# Mutating a minibinder against a HIRAN domain-containing protein

Target, a HIRAN domain-containing protein from Prevotellaceae: MKRKKLFFKECHLAGRQYHDANEVWEELKVGTLLELQRDQENPYDKNAVAVVYSKVVDNNEKEEYLLGYLPRTSNTEIAQLLEMGWASIFECRISKINEDAHYENQIRLTIRIKQNQQAQNCVES

Starting binder, the first reference: EPPLAQRIVARKSRYLLKNLPDSPRGRELIAALRRAIADNDVLALYEVMIAMHELINADEERRRRQ

Modelled complex:
Amino acid sequence: MKRKKLFFKECHLAGRQYHDANEVWEELKVGTLLELQRDQENPYDKNAVAVVYSKVVDNNEKEEYLLGYLPRTSNTEIAQLLEMGWASIFECRISKINEDAHYENQIRLTIRIKQNQQAQNCVES
Amino acid sequence: EPPLAQRIVARKSRYLLKNLPDSPRGRELIAALRRAIADNDVLALYEVMIAMHELINADEERRRRQ
């Protein structure tokens, strides 16, 4: 069975010039799947949600690239859900790339929420 | 699972050290990065890595504007 998805939020990628995006810039495209991860060690924002590009390298090893963060104006509810273990409901993808824009406008993100797996697996009797 | 900062620090440090301009400020930041890693000082890691990116970005801008 396939999960249904609903639009949840659209926002820019904050701080992309201060992190790893340059290391993988040529790999980032519209539609690229990103991970949202709670960054509890972040000293600047109690609700920090990191936006991470992951790829599998040799022998199924995972490499993680911190691209930046969700803006403070967009992160509180998502941070709370991540802390409570609900990371799997989110699908975050790049929806726009504009290399010529100011850093804060170079990457836009669209976040969707996925239908609860238990609700999808209900069997009518 | 280790925090994200700890999981990426080795790769991120190698990138920063490779790309940092050779300057007195750059050498100060390298020393600060090594101290932060040795001391497991998370606040210092965030501060130093951001400052290293700022220096790399500023140096690239200067070169393009010649």

Every structure and outcome here was computed rather than measured.

Design 1 changed binder leucine 4 to proline and leucine 43 to tyrosine. The leucines had touched target Val52 and Pro43, respectively. It ranked worse than the reference and was dropped. The binder shifted: Pro4 met target Glu41, Tyr43 stayed on target Pro43, and Arg7 traded target Gln37 and Glu64 for Glu41. Proline may have disturbed the start of helix 1.

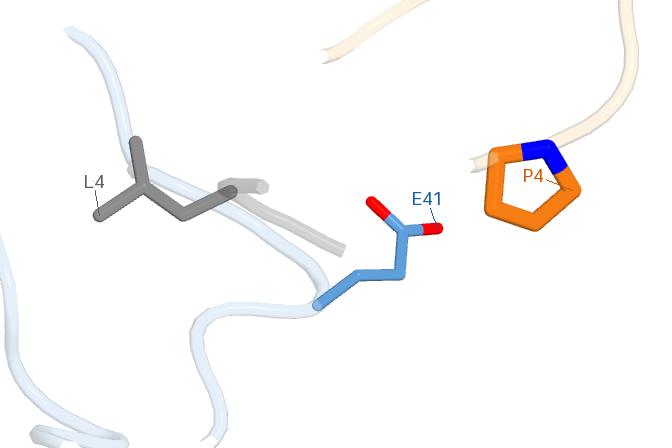
Leucine 4 to proline near target Glu41, with the old binder overlaid on the new pose, the old side chain gray, the new one orange and the target blue. These views use one predicted model apiece and draw its polar contacts as dashes; some don't hold up in repeat predictions, and the text doesn't count them.

Design 2 mutated leucine 4 to tyrosine and arginine 7 to glutamate. Leu4 had rested on target Val52, while Arg7 hydrogen-bonded to target Gln37 and formed a salt bridge with target Glu64. It ranked far lower, with no reliable placement on the target. Charge repulsion was a plausible contributor.

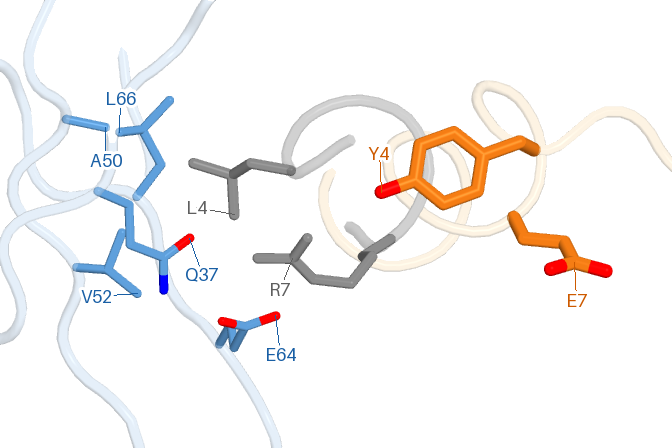
Leucine 4 to tyrosine and arginine 7 to glutamate, overlaid on the reference pose near target Gln37, Val52 and Glu64.

Design 3 changed leucine 43 to aspartate and methionine 49 to arginine, both in helix 4. Leu43 had touched target Pro43, and Met49 had no consistent partner. The predicted effect was positive, and this became the reference. Asp43 only grazed target Pro43, Arg49 formed a salt bridge with target Asp20, and binder Leu4 moved from target Val52 to Asp39. The added positive charge probably suited this acidic surface, although neither mutation was tested alone.

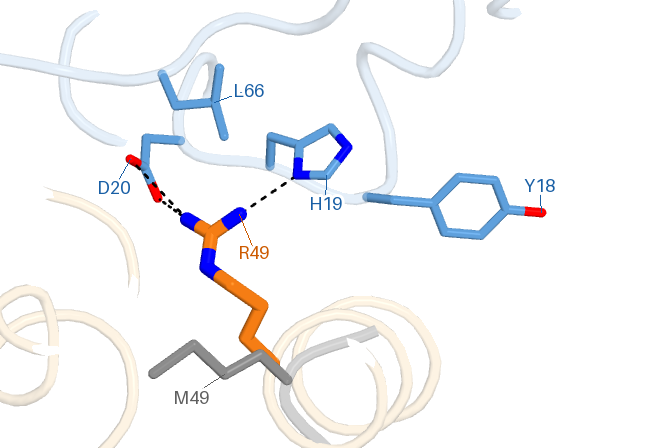
Methionine 49 to arginine near target Tyr18, His19 and Asp20.

Design 4 combined proline 3 to serine, alanine 10 to leucine, tyrosine 15 to lysine and histidine 53 to phenylalanine. Tyr15 had lain against target Asn22 and Glu23. His53 had touched target Tyr18 and His19, hydrogen-bonding to the latter's backbone. The design ranked far worse. In a shifted pose, Lys15 paired with target Glu23, but Leu10 and Phe53 had no lasting contacts. Phenylalanine's inability to make histidine's hydrogen bond may have contributed.

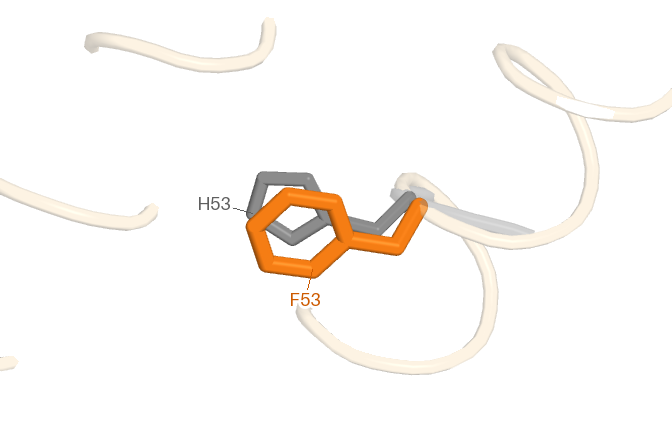
Histidine 53 to phenylalanine, with the old binder overlaid on the new pose and no target residue near enough to draw.

Design 5 introduced alanine 5 to lysine, tyrosine 15 to histidine, aspartate 43 to tyrosine and glutamate 61 to threonine. Ala5 had touched target Glu41, and Tyr15 target Asn22 and Glu23. The predicted effect was strongly negative. No dependable pose emerged to show why.

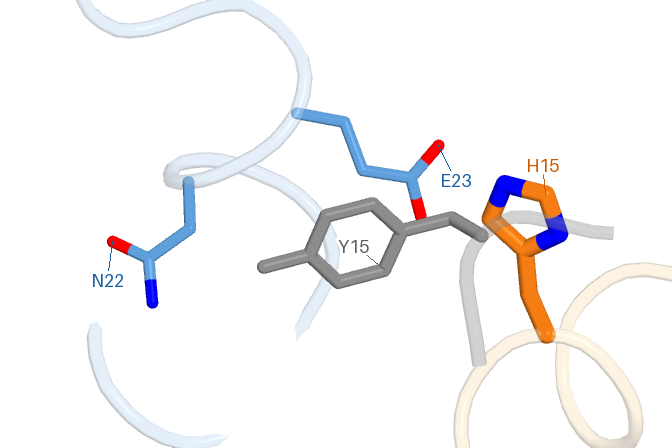
Tyrosine 15 to histidine near target Asn22 and Glu23.

Design 6 changed proline 3 to glutamine and tyrosine 15 to lysine. Pro3 had brushed target Glu41, while Tyr15 in helix 2 covered target Asn22 and Glu23. It ranked much lower. Gln3 rested on target Glu41, which binder Ala5 no longer touched, and Lys15 hardly reached target Glu23. A flexible, charged chain was probably a poor substitute for the broad ring, even beside an acidic residue.

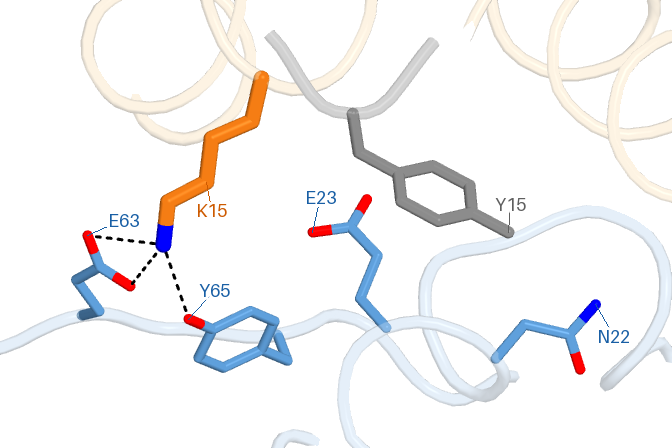
Tyrosine 15 to lysine near target Asn22 and Glu23.

Design 7 carried leucine 4 to glutamate, aspartate 43 to phenylalanine, arginine 49 to glutamate and glutamate 61 to leucine. Leu4 had contacted target Asp39, and Arg49 target Asp20. It ranked far worse and could not be placed confidently. Both new glutamates may have been repelled by those aspartates.

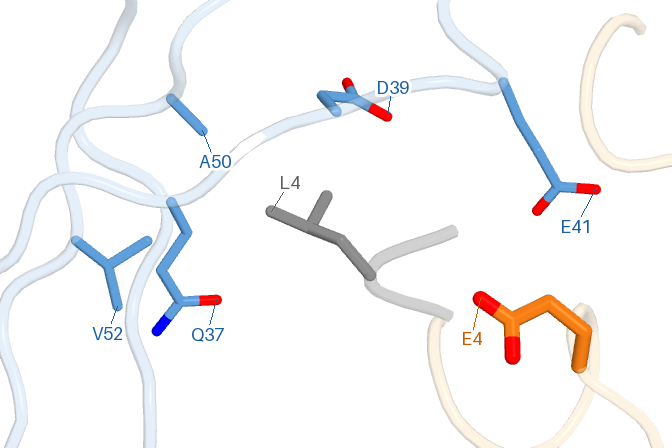
Leucine 4 to glutamate, overlaid on the reference pose near target Asp39 and Glu41.

Design 8 mutated proline 3 to serine, isoleucine 37 to valine, valine 42 to isoleucine and glutamate 60 to leucine. Val42 and, faintly, Pro3 had touched target Glu41, while Glu60 skimmed target Asn22. Ranking higher than design 3, it became the reference. Ser3 hydrogen-bonded to target Glu41, Ile42 and Leu60 kept their predecessors' contacts, and position 37 stayed outside the interface. The new hydrogen bond may have helped, as may removing a negative charge near an acidic target.

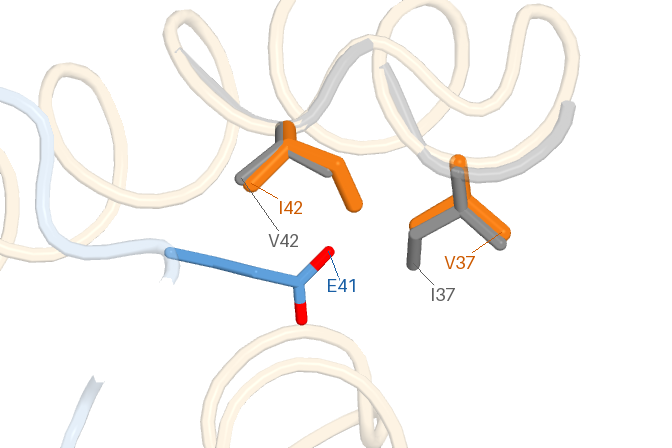
Valine 42 to isoleucine and isoleucine 37 to valine, shown with target Glu41.

Design 9 changed valine 48 to isoleucine and isoleucine 50 to alanine. Val48 had no regular partner, whereas Ile50 had nestled against target Tyr18, His19 and Tyr44. The ranking was essentially unchanged, so design 8 remained the reference. Ala50 retained only target Tyr18, suggesting that the wider packing was dispensable, unless Ile48 compensated indirectly.

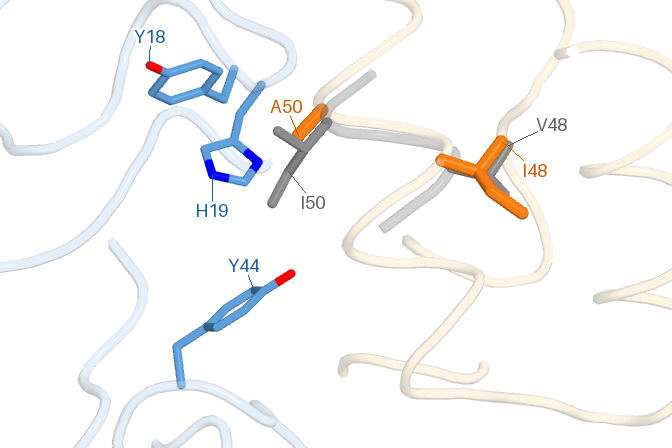
Isoleucine 50 to alanine and valine 48 to isoleucine, shown with target Tyr18, His19 and Tyr44.

Design 10 combined arginine 7 to asparagine, tyrosine 15 to histidine, aspartate 43 to methionine and tyrosine 46 to valine. Arg7 had held target Gln37 and Glu64, and Tyr15 target Asn22 and Glu23. Tyr46 had hydrogen-bonded to target Asp39 and lain along target Glu41, Asn42 and Pro43. The design ranked far lower, and its pose was uncertain. Replacing several anchors at once was the likely cause.

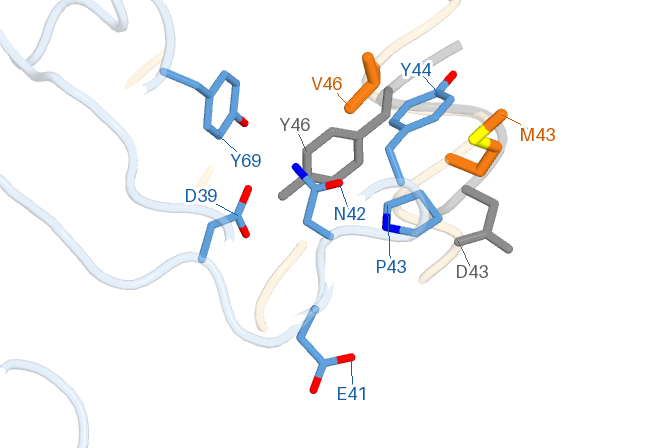
Tyrosine 46 to valine and aspartate 43 to methionine near target Asp39, Glu41 and Pro43.

Design 11 introduced arginine 7 to methionine, isoleucine 42 to valine, tyrosine 46 to glutamate and arginine 49 to leucine. The arginines had paired with target Glu64 and Asp20, and the other two had touched the target's loop around Glu41. A large negative effect was predicted, with no trustworthy pose. Losing both salt bridges and facing an acidic loop with glutamate probably hurt.

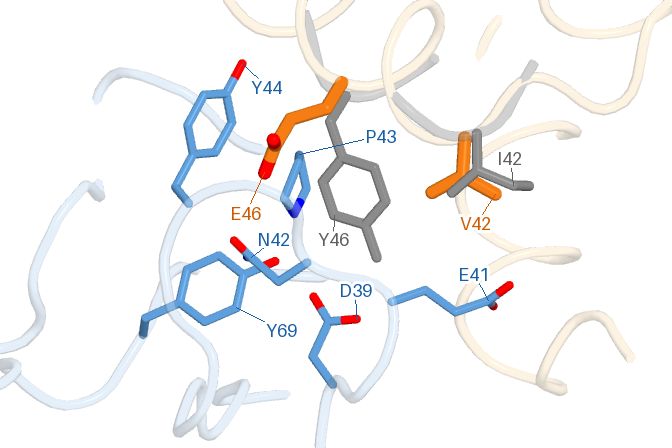
Tyrosine 46 to glutamate and isoleucine 42 to valine, overlaid on the reference pose near target Asp39 and Glu41.

Design 12 changed leucine 4 to aspartate and arginine 7 to lysine. Leu4 had touched target Asp39, and Arg7 target Gln37 and Glu64. It ranked much worse, leaving the binding mode unresolved. Asp4 may have repelled target Asp39, and lysine, though positive, lacks the branched tip that helps arginine hold two partners.

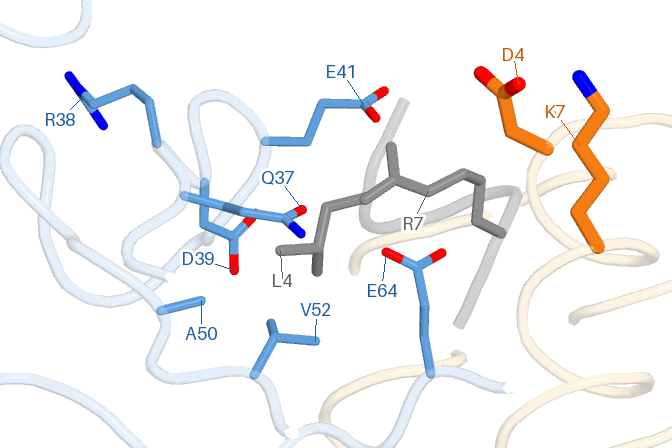
Leucine 4 to aspartate and arginine 7 to lysine, overlaid on the reference pose near target Gln37, Asp39 and Glu64.

Design 13 carried serine 3 to threonine, tyrosine 15 to phenylalanine, isoleucine 50 to valine and glutamate 54 to arginine. Ser3 had bonded to target Glu41, Tyr15 had covered target Asn22 and Glu23, and Ile50 and Glu54 had shared target Tyr18. It ranked far below the reference. Those contacts all persisted, although Val50 lost target His19 and Tyr44. Since design 9 tolerated that loss, the contacts did not explain the result.

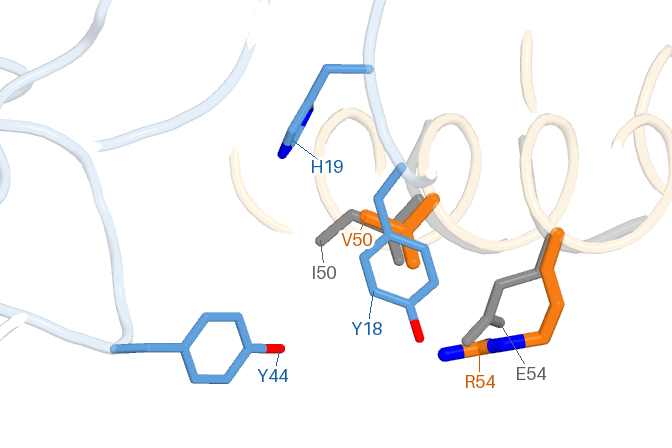
Isoleucine 50 to valine and glutamate 54 to arginine near target Tyr18, His19 and Tyr44.

Design 14 mutated tyrosine 15 to lysine and asparagine 57 to glutamine. Tyr15 had touched target Asn22 and Glu23, while Asn57 hydrogen-bonded to target Asn22 and the backbone of target Gln17. The predicted effect was sharply negative. The binder moved, Lys15 engaged target Glu63 and Tyr65, and Gln57 found no stable partner. Glutamine's extra length may have spoiled the hydrogen bonds, compounding the loss of the ring.

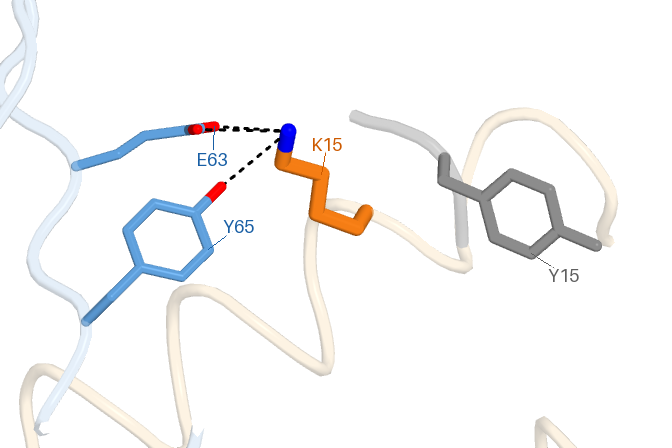
Tyrosine 15 to lysine near target Glu63 and Tyr65, with the old binder overlaid on the new pose.

Design 15 combined leucine 4 to isoleucine, isoleucine 50 to valine, glutamate 54 to aspartate and leucine 60 to valine. Leu4 had met target Asp39, Ile50 and Glu54 target Tyr18, and Leu60, faintly, target Asn22. It ranked far worse and lacked a credible pose. Each replacement favors helices less than its predecessor, which might have destabilized the binder.

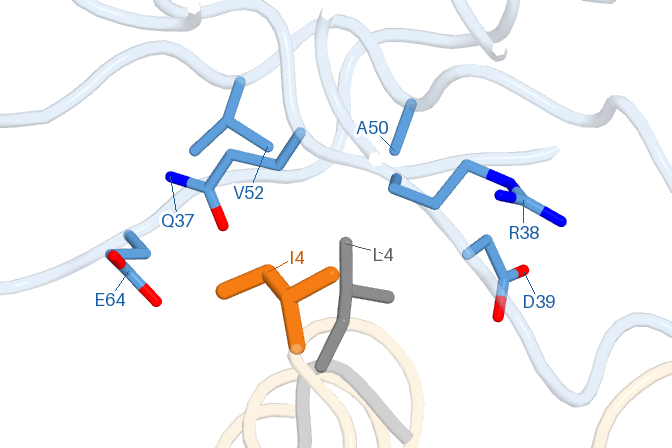
Leucine 4 to isoleucine near target Gln37, Asp39 and Val52.

Design 16 changed leucine 4 to lysine, isoleucine 42 to leucine, glutamate 47 to serine and leucine 60 to arginine. The first two had leaned on target Asp39 and Glu41, and the others had grazed target Tyr44 and Asn22. The design ranked much lower. Without a reliable pose the cause was unclear, but adding positive charge was evidently not enough.

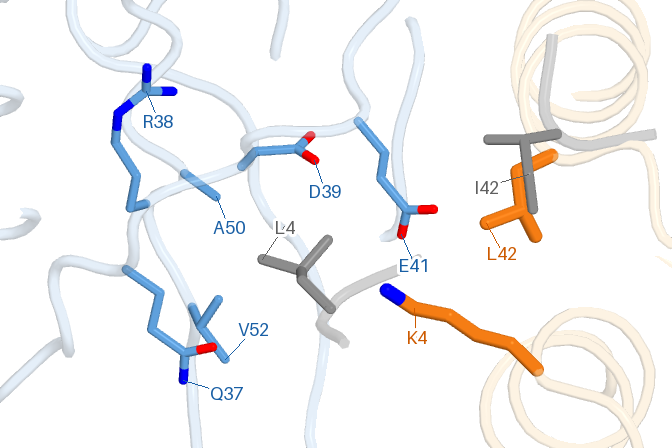
Leucine 4 to lysine and isoleucine 42 to leucine, overlaid on the reference pose near target Asp39 and Glu41.

Design 17 introduced alanine 5 to glycine, valine 9 to lysine, glutamate 47 to valine and isoleucine 50 to lysine. Ala5 had touched target Glu41, Ile50 had met target Tyr18, His19 and Tyr44, and the others had made only slight contacts. It ranked far worse, with no convincing placement. Glycine may have loosened helix 1, and lysine may have fitted poorly among the target's rings.

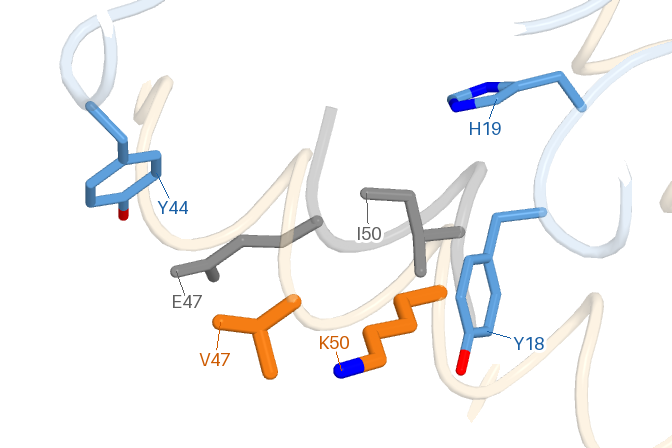
Isoleucine 50 to lysine and glutamate 47 to valine near target Tyr18, His19 and Tyr44.

Design 8 was the best overall, ranking far above the start with a confidently predicted interface. It carried forward Ser3, Val37, Ile42, Asp43, Arg49 and Leu60.

Final binder: EPSLAQRIVARKSRYLLKNLPDSPRGRELIAALRRAVADNDIDALYEVRIAMHELINADLERRRRQ

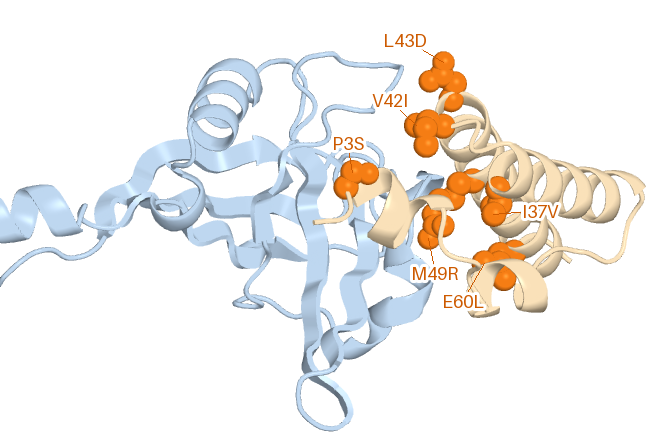
The final complex, with the target pale blue, the binder pale orange and side chains that differ from the start as orange spheres.

The predictions favored precisely placed arginines on this acidic surface: binder Arg7 against target Gln37 and Glu64, and binder Arg49 against target Asp20. They also favored tyrosines, with binder Tyr15 over target Asn22 and Glu23 and binder Tyr46 along the target loop from Asp39 to Pro43. Polar side chains supplied hydrogen bonds, from binder Ser3 to target Glu41 and from binder His53 and Asn57 to the target backbone at His19 and Gln17. Binder Leu4, Ile8, Ile42 and Ile50 added nonpolar packing, although one design tolerated alanine at 50.

The predictions disfavored designs that replaced binder Leu4, Arg7, Tyr15 or Tyr46, or put acidic residues at binder positions 4, 7, 46 or 49. Even conservative substitutions often ranked poorly. Because every design combined mutations, these preferences for single positions remain inferences.